Interviewer: What surface does the binder cover?

Designer: A patch of loops and helices, mixing aromatic and charged side chains, on a DUF4240 domain-containing protein from Pseudomonadota. Every structure and outcome here is a prediction from modelled complexes, not a measurement.

Interviewer: The target sequence is: MKENEFWGIIDRSNDQDDFEKEILEYLCTLSTNSIIQFQNEFLSVMSCAHQFRLLEANFIISSYVSDDVFYSFRAWLISKGSEKYSKALEDPETIAEWLKTDEVENIYYSKISQLAETAFLANGENADNFFESIIYPEDPRMVIKWPESKEEFRRKYPKLVSKYWNQKLINELH

The starting nanobody is: QVQLQESGGGLVQPGGSLRLSCAASGTLLGILTLGWYRQAPGKERELVASIELFGEADYAESVEGRFTISRDNVKNTLYLQMNSLKPEDTAMYYCRDERSGSWGQGTQVTVSS

A model of the two together, with the target as the first chain:
């Protein structure tokens, strides 16, 4: 499966409320080999998004990051389609143009990374065959140098900081 | 996921000092706001102090002027310097990542003559 075919599947459904259900239903119509190739391309695209600037954007949006959080953020970004994905890789500030503040928690509800496995198992296959067939790319090394002040964050990411930066969160979490 | 581990608790006499530490560990870790909480036997867990990434801190009235929260962003370690300790400060002390809601396991502080 070529990258353009992968994005064709994602972009077909990405504007719908139930777009993950529509992707899953489509994947269930594919051969098990095509399902595996979809997952391989998903992981390749995930690896391309393994960049410090996107980690910084994830931190500003969500006020915390770790490797698991960043995986979910990148998977979610892919689910938004090729245009939003490509623009965010070029400039993470573009995320602020369309991500609403009340939708930030929805980032971590996305199941996009699991749809290929779900479709593969629905064809009567076992999970061991799925994982044995997947090609796991090595993530690019990341030079991690966090901005040293809020002003440095604001200079680098003015739109993200203005929209998502939460300065205080005390007493309301109890 | 972030893992939080407290240390530095113990038994101390009234007027004494302790320094608590909380090591935050994880891959690609960034945490905007960290807090210290405490829970005395039979009481609800309460916020003691919180600190944002670049040093803005807030304190509960009961500890203001006696306790100092700080963080080392290179080591991802949170500190609580507790001075002029009182018997009322006796509690289990917990570290928290305020945004993810993750807790440490706690460290006991006992202030007794």
């Amino acid at each position: 499966m070529k990258e353009n075919e992968f994005w064709g599947i994602i972009d077909r459904s990405n504007d719908q409320d139930d777009f993950e259900k529509e992707i899953l239903e489509y994947l269930c119509t594919l051969s098990t080999n095509s399902i595996i190739q979809f997952q391989n391309e998903f992981l390749s695209v995930m690896s391309c998004a393994h960049q410090f600037r996107l980690l910084e954007a994830n931190f500003i949006i969500s006020s915390y990051v770790s490797d698991d959080v960043f995986y979910s953020f990148r998977a979610w970004l892919i689910s938004k389609g090729s245009e939003k994905y490509s623009k965010a890789l070029e400039d993470p500030e573009t995320i602020a143009e369309w991500l609403k503040t009340d939708e930030v928690e929805n980032i971590y509800y996305s199941k996009i990374s699991q749809l290929a496995e779900t479709a593969f198992l629905a064809n009567g296959e076992n999970a061991d065959n799925f994982f044995e067939s997947i090609i796991y790319p090595e993530d690019p090394r990341m030079v991690i140098k966090w901005p040293e002040s809020k002003e440095e964050f604001r200079r680098k990411y003015p739109k993200l900081v203005s929209k998502y930066w939460n300065q205080k969160l005390i007493n309301e979490l109890h | 996921q972030v893992q939080l581990q407290e240390s530095g608790g113990g038994l101390v006499q009234p007027g004494g000092s302790l320094r608590l530490s909380c090591a935050a560990s994880g891959t690609l870790l960034g945490i905007l706001t960290l807090g210290w909480y405490r829970q005395a036997p039979g009481k609800e867990r309460e916020l003691v102090a919180s600190i944002e990434l670049f040093g803005e801190a807030d304190y509960a009235e009961s500890v203001e002027g006696r306790f100092t929260i700080s963080r080392d962003n290179v080591k991802n370690t949170l500190y609580l310097q507790m001075n002029s300790l009182k018997p009322e400060d006796t509690a289990m002390y917990y570290c928290r990542d305020e945004r993810s809601g993750s807790w440490g396991q706690g460290t006991q502080v006992t202030v007794s003559s």

Numbering runs sequentially along each chain. Substitutions are always in the binder, and each step is compared with the baseline, the best design so far.

Take Thr27 to Asn, Asp97 to Phe and Glu98 to Tyr. Thr27, in CDR1, bonds backbone to backbone with target Asp67; the CDR3 pair only brush the target. Would ordering these give me a better binder?

Designer: No, a worse one is predicted. Phe97 meets target Tyr64 and Tyr98 hydrogen-bonds to target Glu105, but the binder shifts and its Asn27 and Leu28 leave Asp67. Loosening CDR1 probably outweighs the gains.

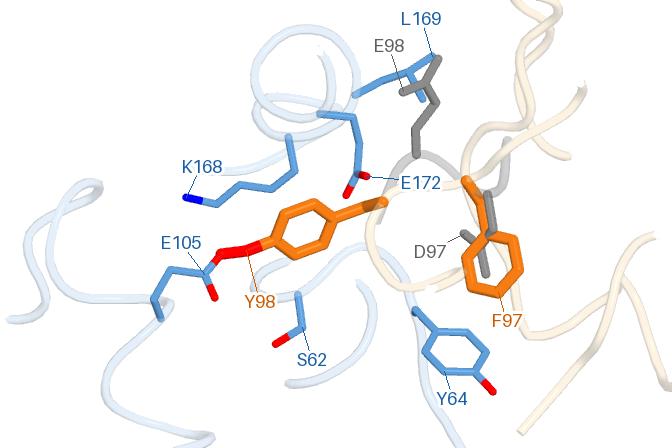
Tyr98 and Phe97 near target Tyr64 and Glu105, with the old binder laid onto the new pose (old side chains gray, new orange, target blue). Only one of the repeated predictions is pictured each time, with dashes for its possible hydrogen bonds; a bond that most other predictions lack is treated as absent in the text.

Interviewer: Would just Thr27 to Asn and Glu98 to Tyr strengthen the grip? Glu98 grazes target Ile170 and Leu173.

Designer: No, the predicted grip is far weaker, with no reliable pose to interpret. Only Phe97 separates this from the previous variant, so it seems to help in that setting.

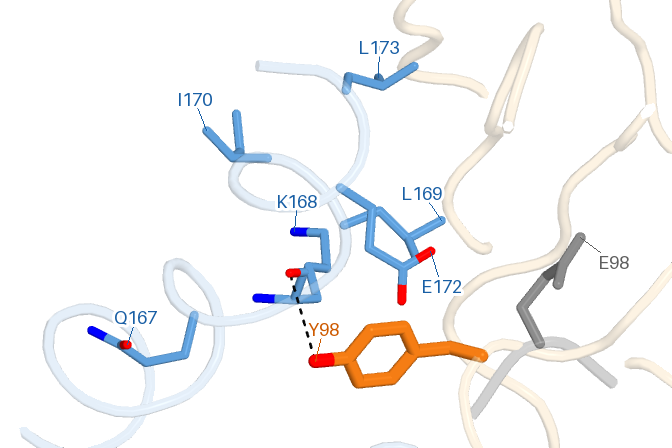
Glu98 to Tyr near target Ile170 and Leu173.

Interviewer: Verdict on Leu32 to Gly, Asp58 to Asn and Ser100 to Asp? Leu32 lies against target Phe59, Ser63 and Trp165, Asp58 in CDR2 pairs with target Lys168, and Ser100 touches target Tyr64.

Designer: Strongly detrimental in the prediction, and the pose is uncertain. Removing both a hydrophobic anchor and a salt bridge could explain it.

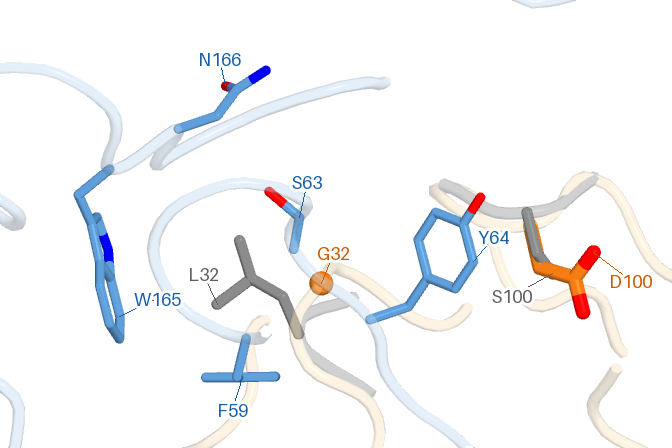
Leu32 to Gly and Ser100 to Asp, laid onto the earlier pose, near target Phe59, Tyr64 and Trp165.

Interviewer: What do Gly30 to Leu, Glu98 to Tyr and Arg99 to Tyr do to the complex? Gly30 bonds to target Val65 through its backbone, Glu98 makes little contact, and Arg99 rests on target Ser63 and Tyr64.

Designer: They are predicted to strengthen it, and become the baseline. Leu30 keeps the backbone bond and adds target Phe59 and Trp146. Tyr98 lies on target Ile170, and Tyr99 keeps arginine's partners. Covering more hydrophobic surface probably helps, though the credit is shared.

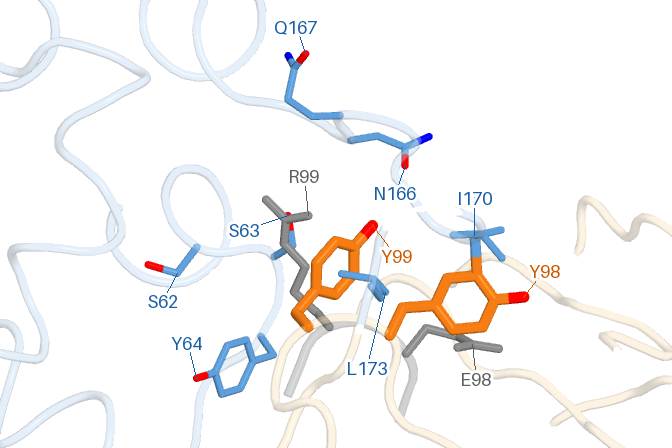
Arg99 to Tyr and Glu98 to Tyr near target Ser63, Tyr64 and Ile170.

Interviewer: Would Phe54 to Tyr, Arg96 to Tyr and Tyr98 to Leu give me a better binder? Phe54 nestles among target Glu148, Ser149, Lys150, Phe153 and Trp165. Arg96 has no steady partner, and Tyr98 touches target Ile170.

Designer: No, an equivalent one is expected, so the baseline stays. Tyr54 keeps those neighbours and hydrogen-bonds to the backbone of target Pro147, while Tyr96 and Leu98 reach target Leu173. The extra contacts bring no evident gain.

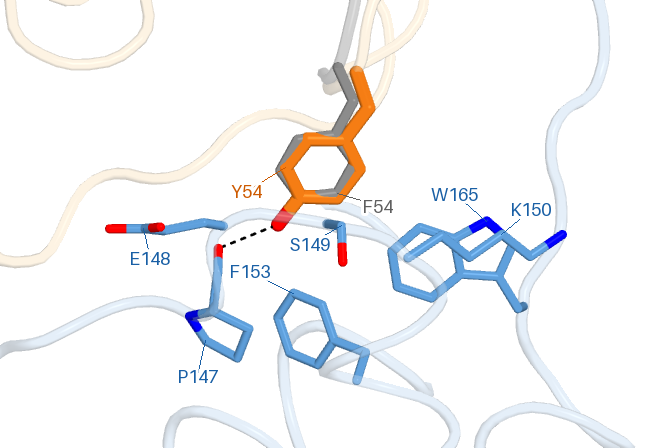
Phe54 to Tyr among target Pro147, Lys150, Phe153 and Trp165.

Interviewer: Would Leu29 to Gln, Leu32 to Tyr and Tyr98 to Glu strengthen the grip? Leu29 skims target Val65 and Ser66, Leu32 sits between target Phe59, Ser63 and Trp165, and Tyr98 covers target Ile170.

Designer: No, the modelled grip weakens sharply. The binder shifts, and Gln29 meets Ser66, but Tyr32 keeps only Trp165 and Glu98 has no steady partner. Tyrosine may be too bulky for leucine's place.

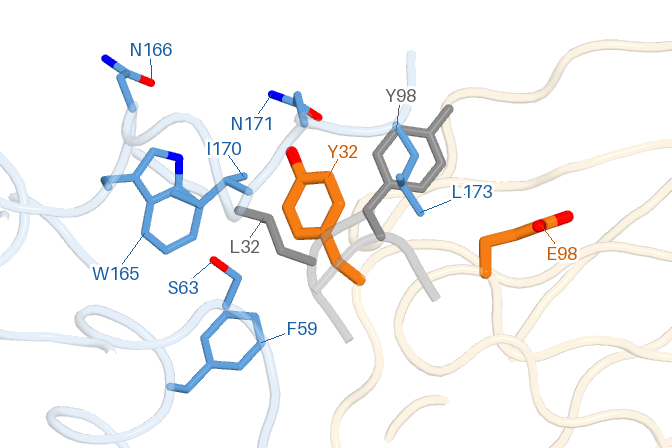
Leu32 to Tyr and Tyr98 to Glu near target Phe59, Trp165 and Ile170.

Interviewer: Verdict on Thr27 to Asn with Glu52 to Asp? Thr27 rests against target Asp67, and Glu52, in CDR2, has no steady contact.

Designer: Beneficial, by prediction, and both carry forward. Asn27 keeps the backbone bond and adds a hydrogen bond to Asp67, while Asp52 just brushes target Lys150. An amide suits a carboxylate partner, but Asn27 also appears in the earlier losses, so context seems to matter.

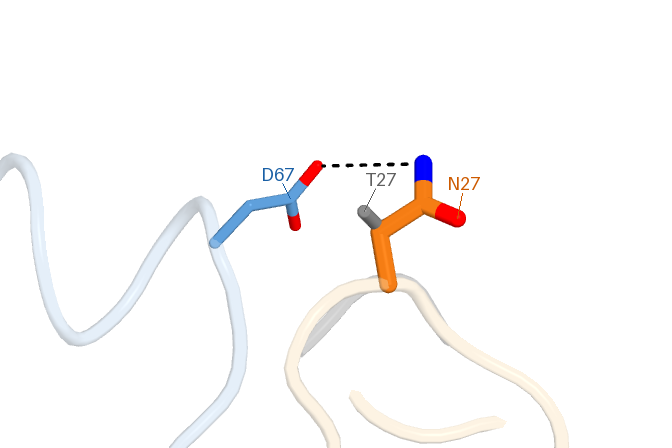
Thr27 to Asn beside target Asp67.

Interviewer: What do Leu28 to Ile and Ala57 to Thr do to the complex? Leu28 contacts target Leu55, Asp67, Met142 and Ile144; Ala57, in CDR2, holds nothing steadily.

Designer: They weaken it greatly in the model. Ile28 loses Met142 but gains a backbone bond with target Ser66, and Thr57 stays unengaged. Branching nearer the backbone may fit poorly, though the contacts hardly explain so large a drop.

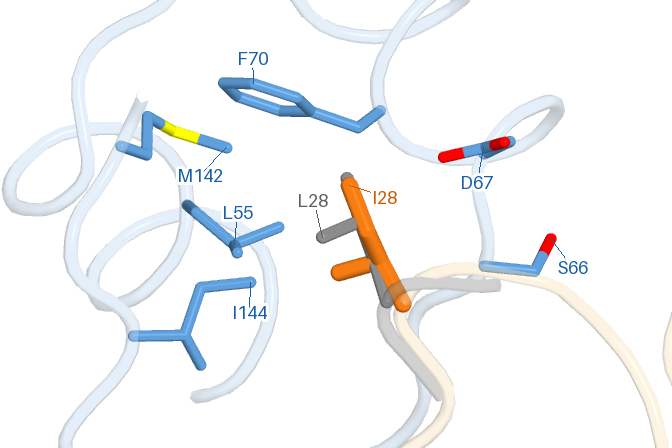
Leu28 to Ile among target Leu55, Ser66, Met142 and Ile144.

Interviewer: Would Leu29 to Phe and Ser100 to Leu give me a better binder? Leu29 grazes target Val65 and Ser66, and Ser100 touches target Tyr64.

Designer: No, a much worse one is predicted. The larger side chains find no new partners, and binder Asn27 loses its added hydrogen bond to target Asp67. Beyond that, the cause is unclear.

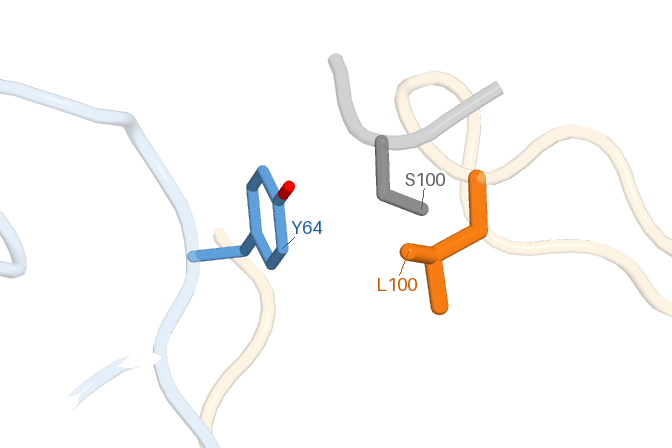
Ser100 to Leu beside target Tyr64.

Interviewer: Would Ala57 to Thr and Asp97 to Phe strengthen the grip? Ala57 has no steady partner, and Asp97 barely reaches target Tyr64.

Designer: Yes, predicted binding strengthens, making this the baseline. The pose shifts: Phe97 settles against Tyr64, joined by binder Val2 and Ile31, while Ser100 lets go. Thr57 still holds nothing, so aromatic packing is the likelier cause, although this step doesn't isolate it.

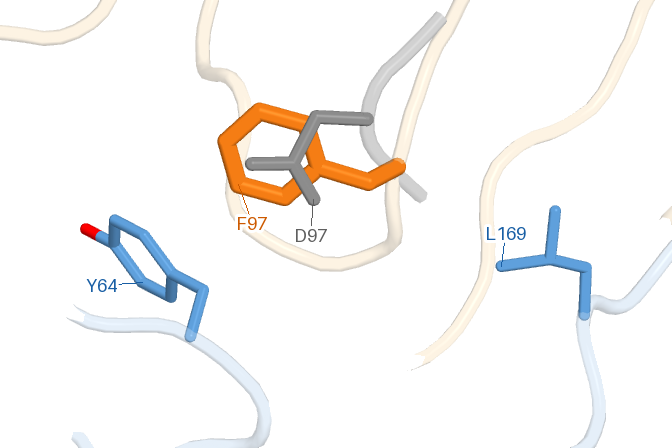
Asp97 to Phe near target Tyr64 and Leu169.

Interviewer: Verdict on Leu28 to Thr and Tyr98 to Ile? Leu28 lies on target Leu55, Asp67 and Ile144, and Tyr98 now on target Leu173.

Designer: Heavily detrimental, as modelled. The binder shifts, Ile98 meets target Leu169, Thr28 only skims target Val65 and Ser66, and binder Asn27 loses Asp67 entirely. Like isoleucine, threonine branches early, so leucine's shape may be what seats CDR1.

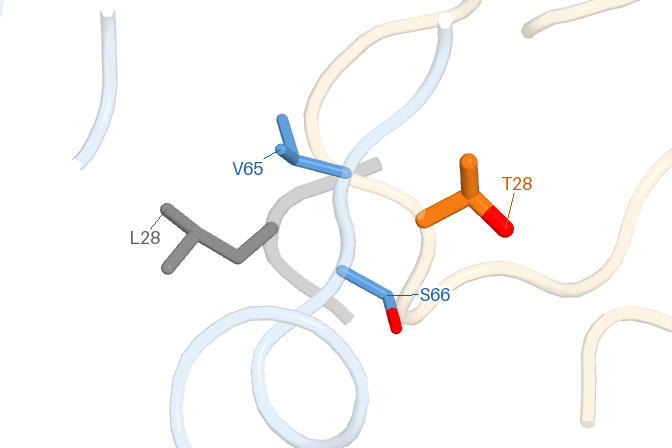
Leu28 to Thr near target Val65 and Ser66, with the old binder laid onto the new pose.

Interviewer: What do Phe54 to Leu and Tyr99 to Arg do to the complex? Phe54 occupies the site by target Phe153 and Trp165, and Tyr99 touches target Ser62, Tyr64 and Glu105.

Designer: They are expected to weaken it greatly. Arg99 gains a salt bridge with Glu105 and a hydrogen bond to the Ser62 backbone, but Leu54 keeps only target Ser149 and Lys150. Losing the aromatic neighbours plausibly costs more.

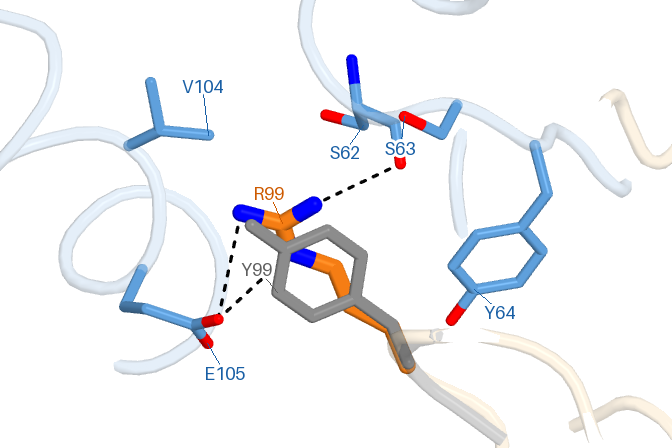
Tyr99 to Arg near target Ser62, Tyr64 and Glu105.

Interviewer: Would Leu32 to Val and Phe97 to Tyr give me a better binder? Leu32 contacts target Phe59, Ser63, Trp165 and Gln167, and Phe97 target Tyr64.

Designer: No, a far worse one is predicted, without a dependable pose. Valine may be too short. Every replacement of Leu32 accompanies a large loss, though always alongside other substitutions.

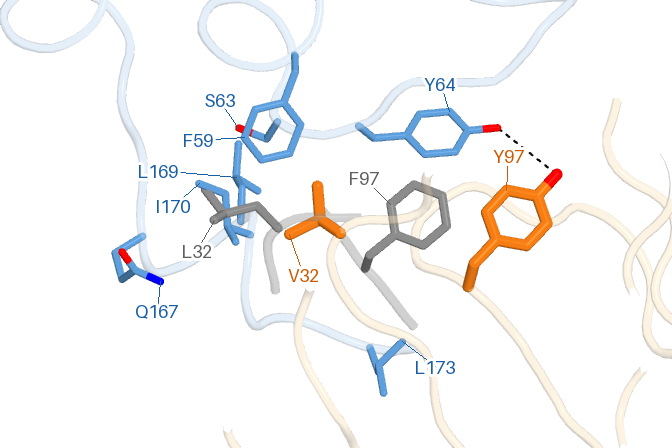
Leu32 to Val and Phe97 to Tyr near target Phe59, Ser63 and Tyr64.

Interviewer: Would Tyr98 to Glu and Tyr99 to Asp strengthen the grip? Tyr98 covers target Leu173, and Tyr99 target Ser62, Tyr64 and Glu105.

Designer: No, the computed grip weakens. Glu98 touches target Leu169 but sits close to target Glu172, and Asp99 keeps only Tyr64. Charge repulsion and reduced packing probably both contribute.

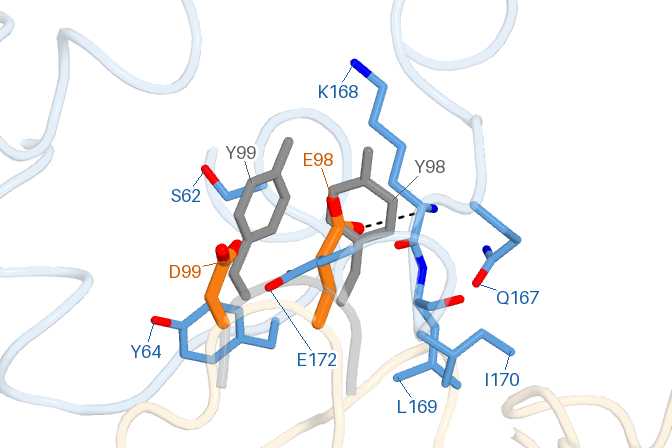
Tyr98 to Glu and Tyr99 to Asp near target Tyr64, Leu169 and Glu172.

Interviewer: Verdict on Asn27 to Arg, Leu29 to Thr and Leu30 to Met? Asn27 bonds to target Asp67, Leu29 is peripheral, and Leu30 lies against target Phe59 and Trp146.

Designer: Detrimental, the prediction says. Met30 preserves leucine's contacts and Thr29 stays peripheral, but Arg27 only brushes Asp67 despite its opposite charge. The lost hydrogen bonds are a likely cause.

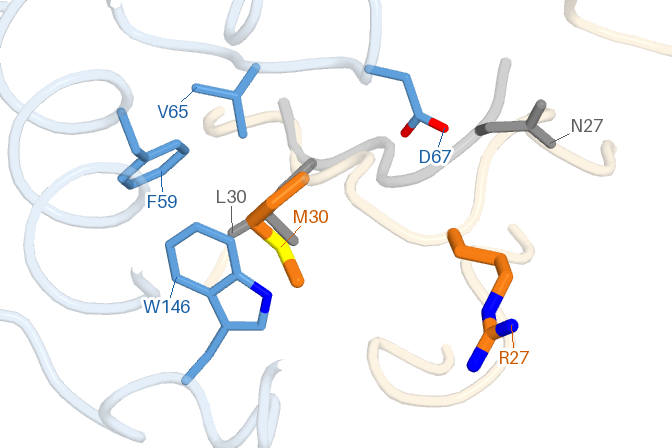
Leu30 to Met and Asn27 to Arg near target Phe59, Asp67 and Trp146.

Interviewer: Which design is best overall?

Designer: The one carrying Asn27, Leu30, Asp52, Thr57, Phe97, Tyr98 and Tyr99. Its interface is confidently modelled, and it is predicted to bind far better than the start.

Its sequence is: QVQLQESGGGLVQPGGSLRLSCAASGNLLLILTLGWYRQAPGKERELVASIDLFGETDYAESVEGRFTISRDNVKNTLYLQMNSLKPEDTAMYYCRFYYSGSWGQGTQVTVSS

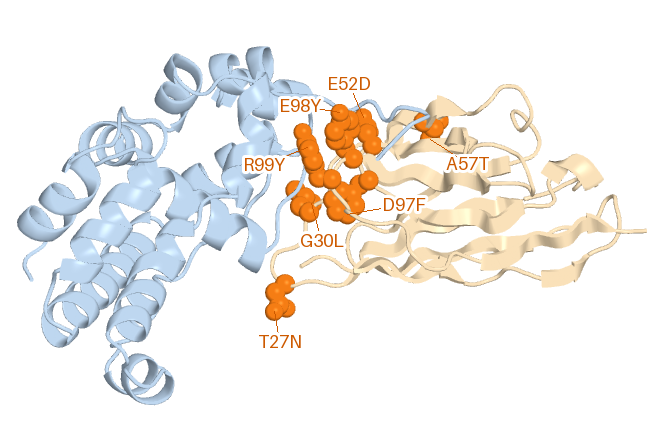
The final complex, target pale blue and binder pale orange, with side chains that differ from the start as orange spheres.

Interviewer: What does this target want from a binder?

Designer: The predictions favor a CDR1 held by backbone bonds to target Ser63, Val65 and Asp67, with asparagine at 27 adding a hydrogen bond. They favor binder leucines at 28, against target Leu55 and Ile144, and at 30 and 32, around target Phe59.

Binder position 54 suits an aromatic ring beside target Phe153 and Trp165. In CDR3, Phe97 and Tyr99 cover target Tyr64, while Tyr98 and framework Tyr37 meet target Leu173.

Since substitutions come in groups, the cautions are inferences: avoid replacing binder Leu28 or Leu32, removing the ring at 54, adding bulk at 29 and 100, or putting acids at 98 and 99, near target Glu172 and Glu105.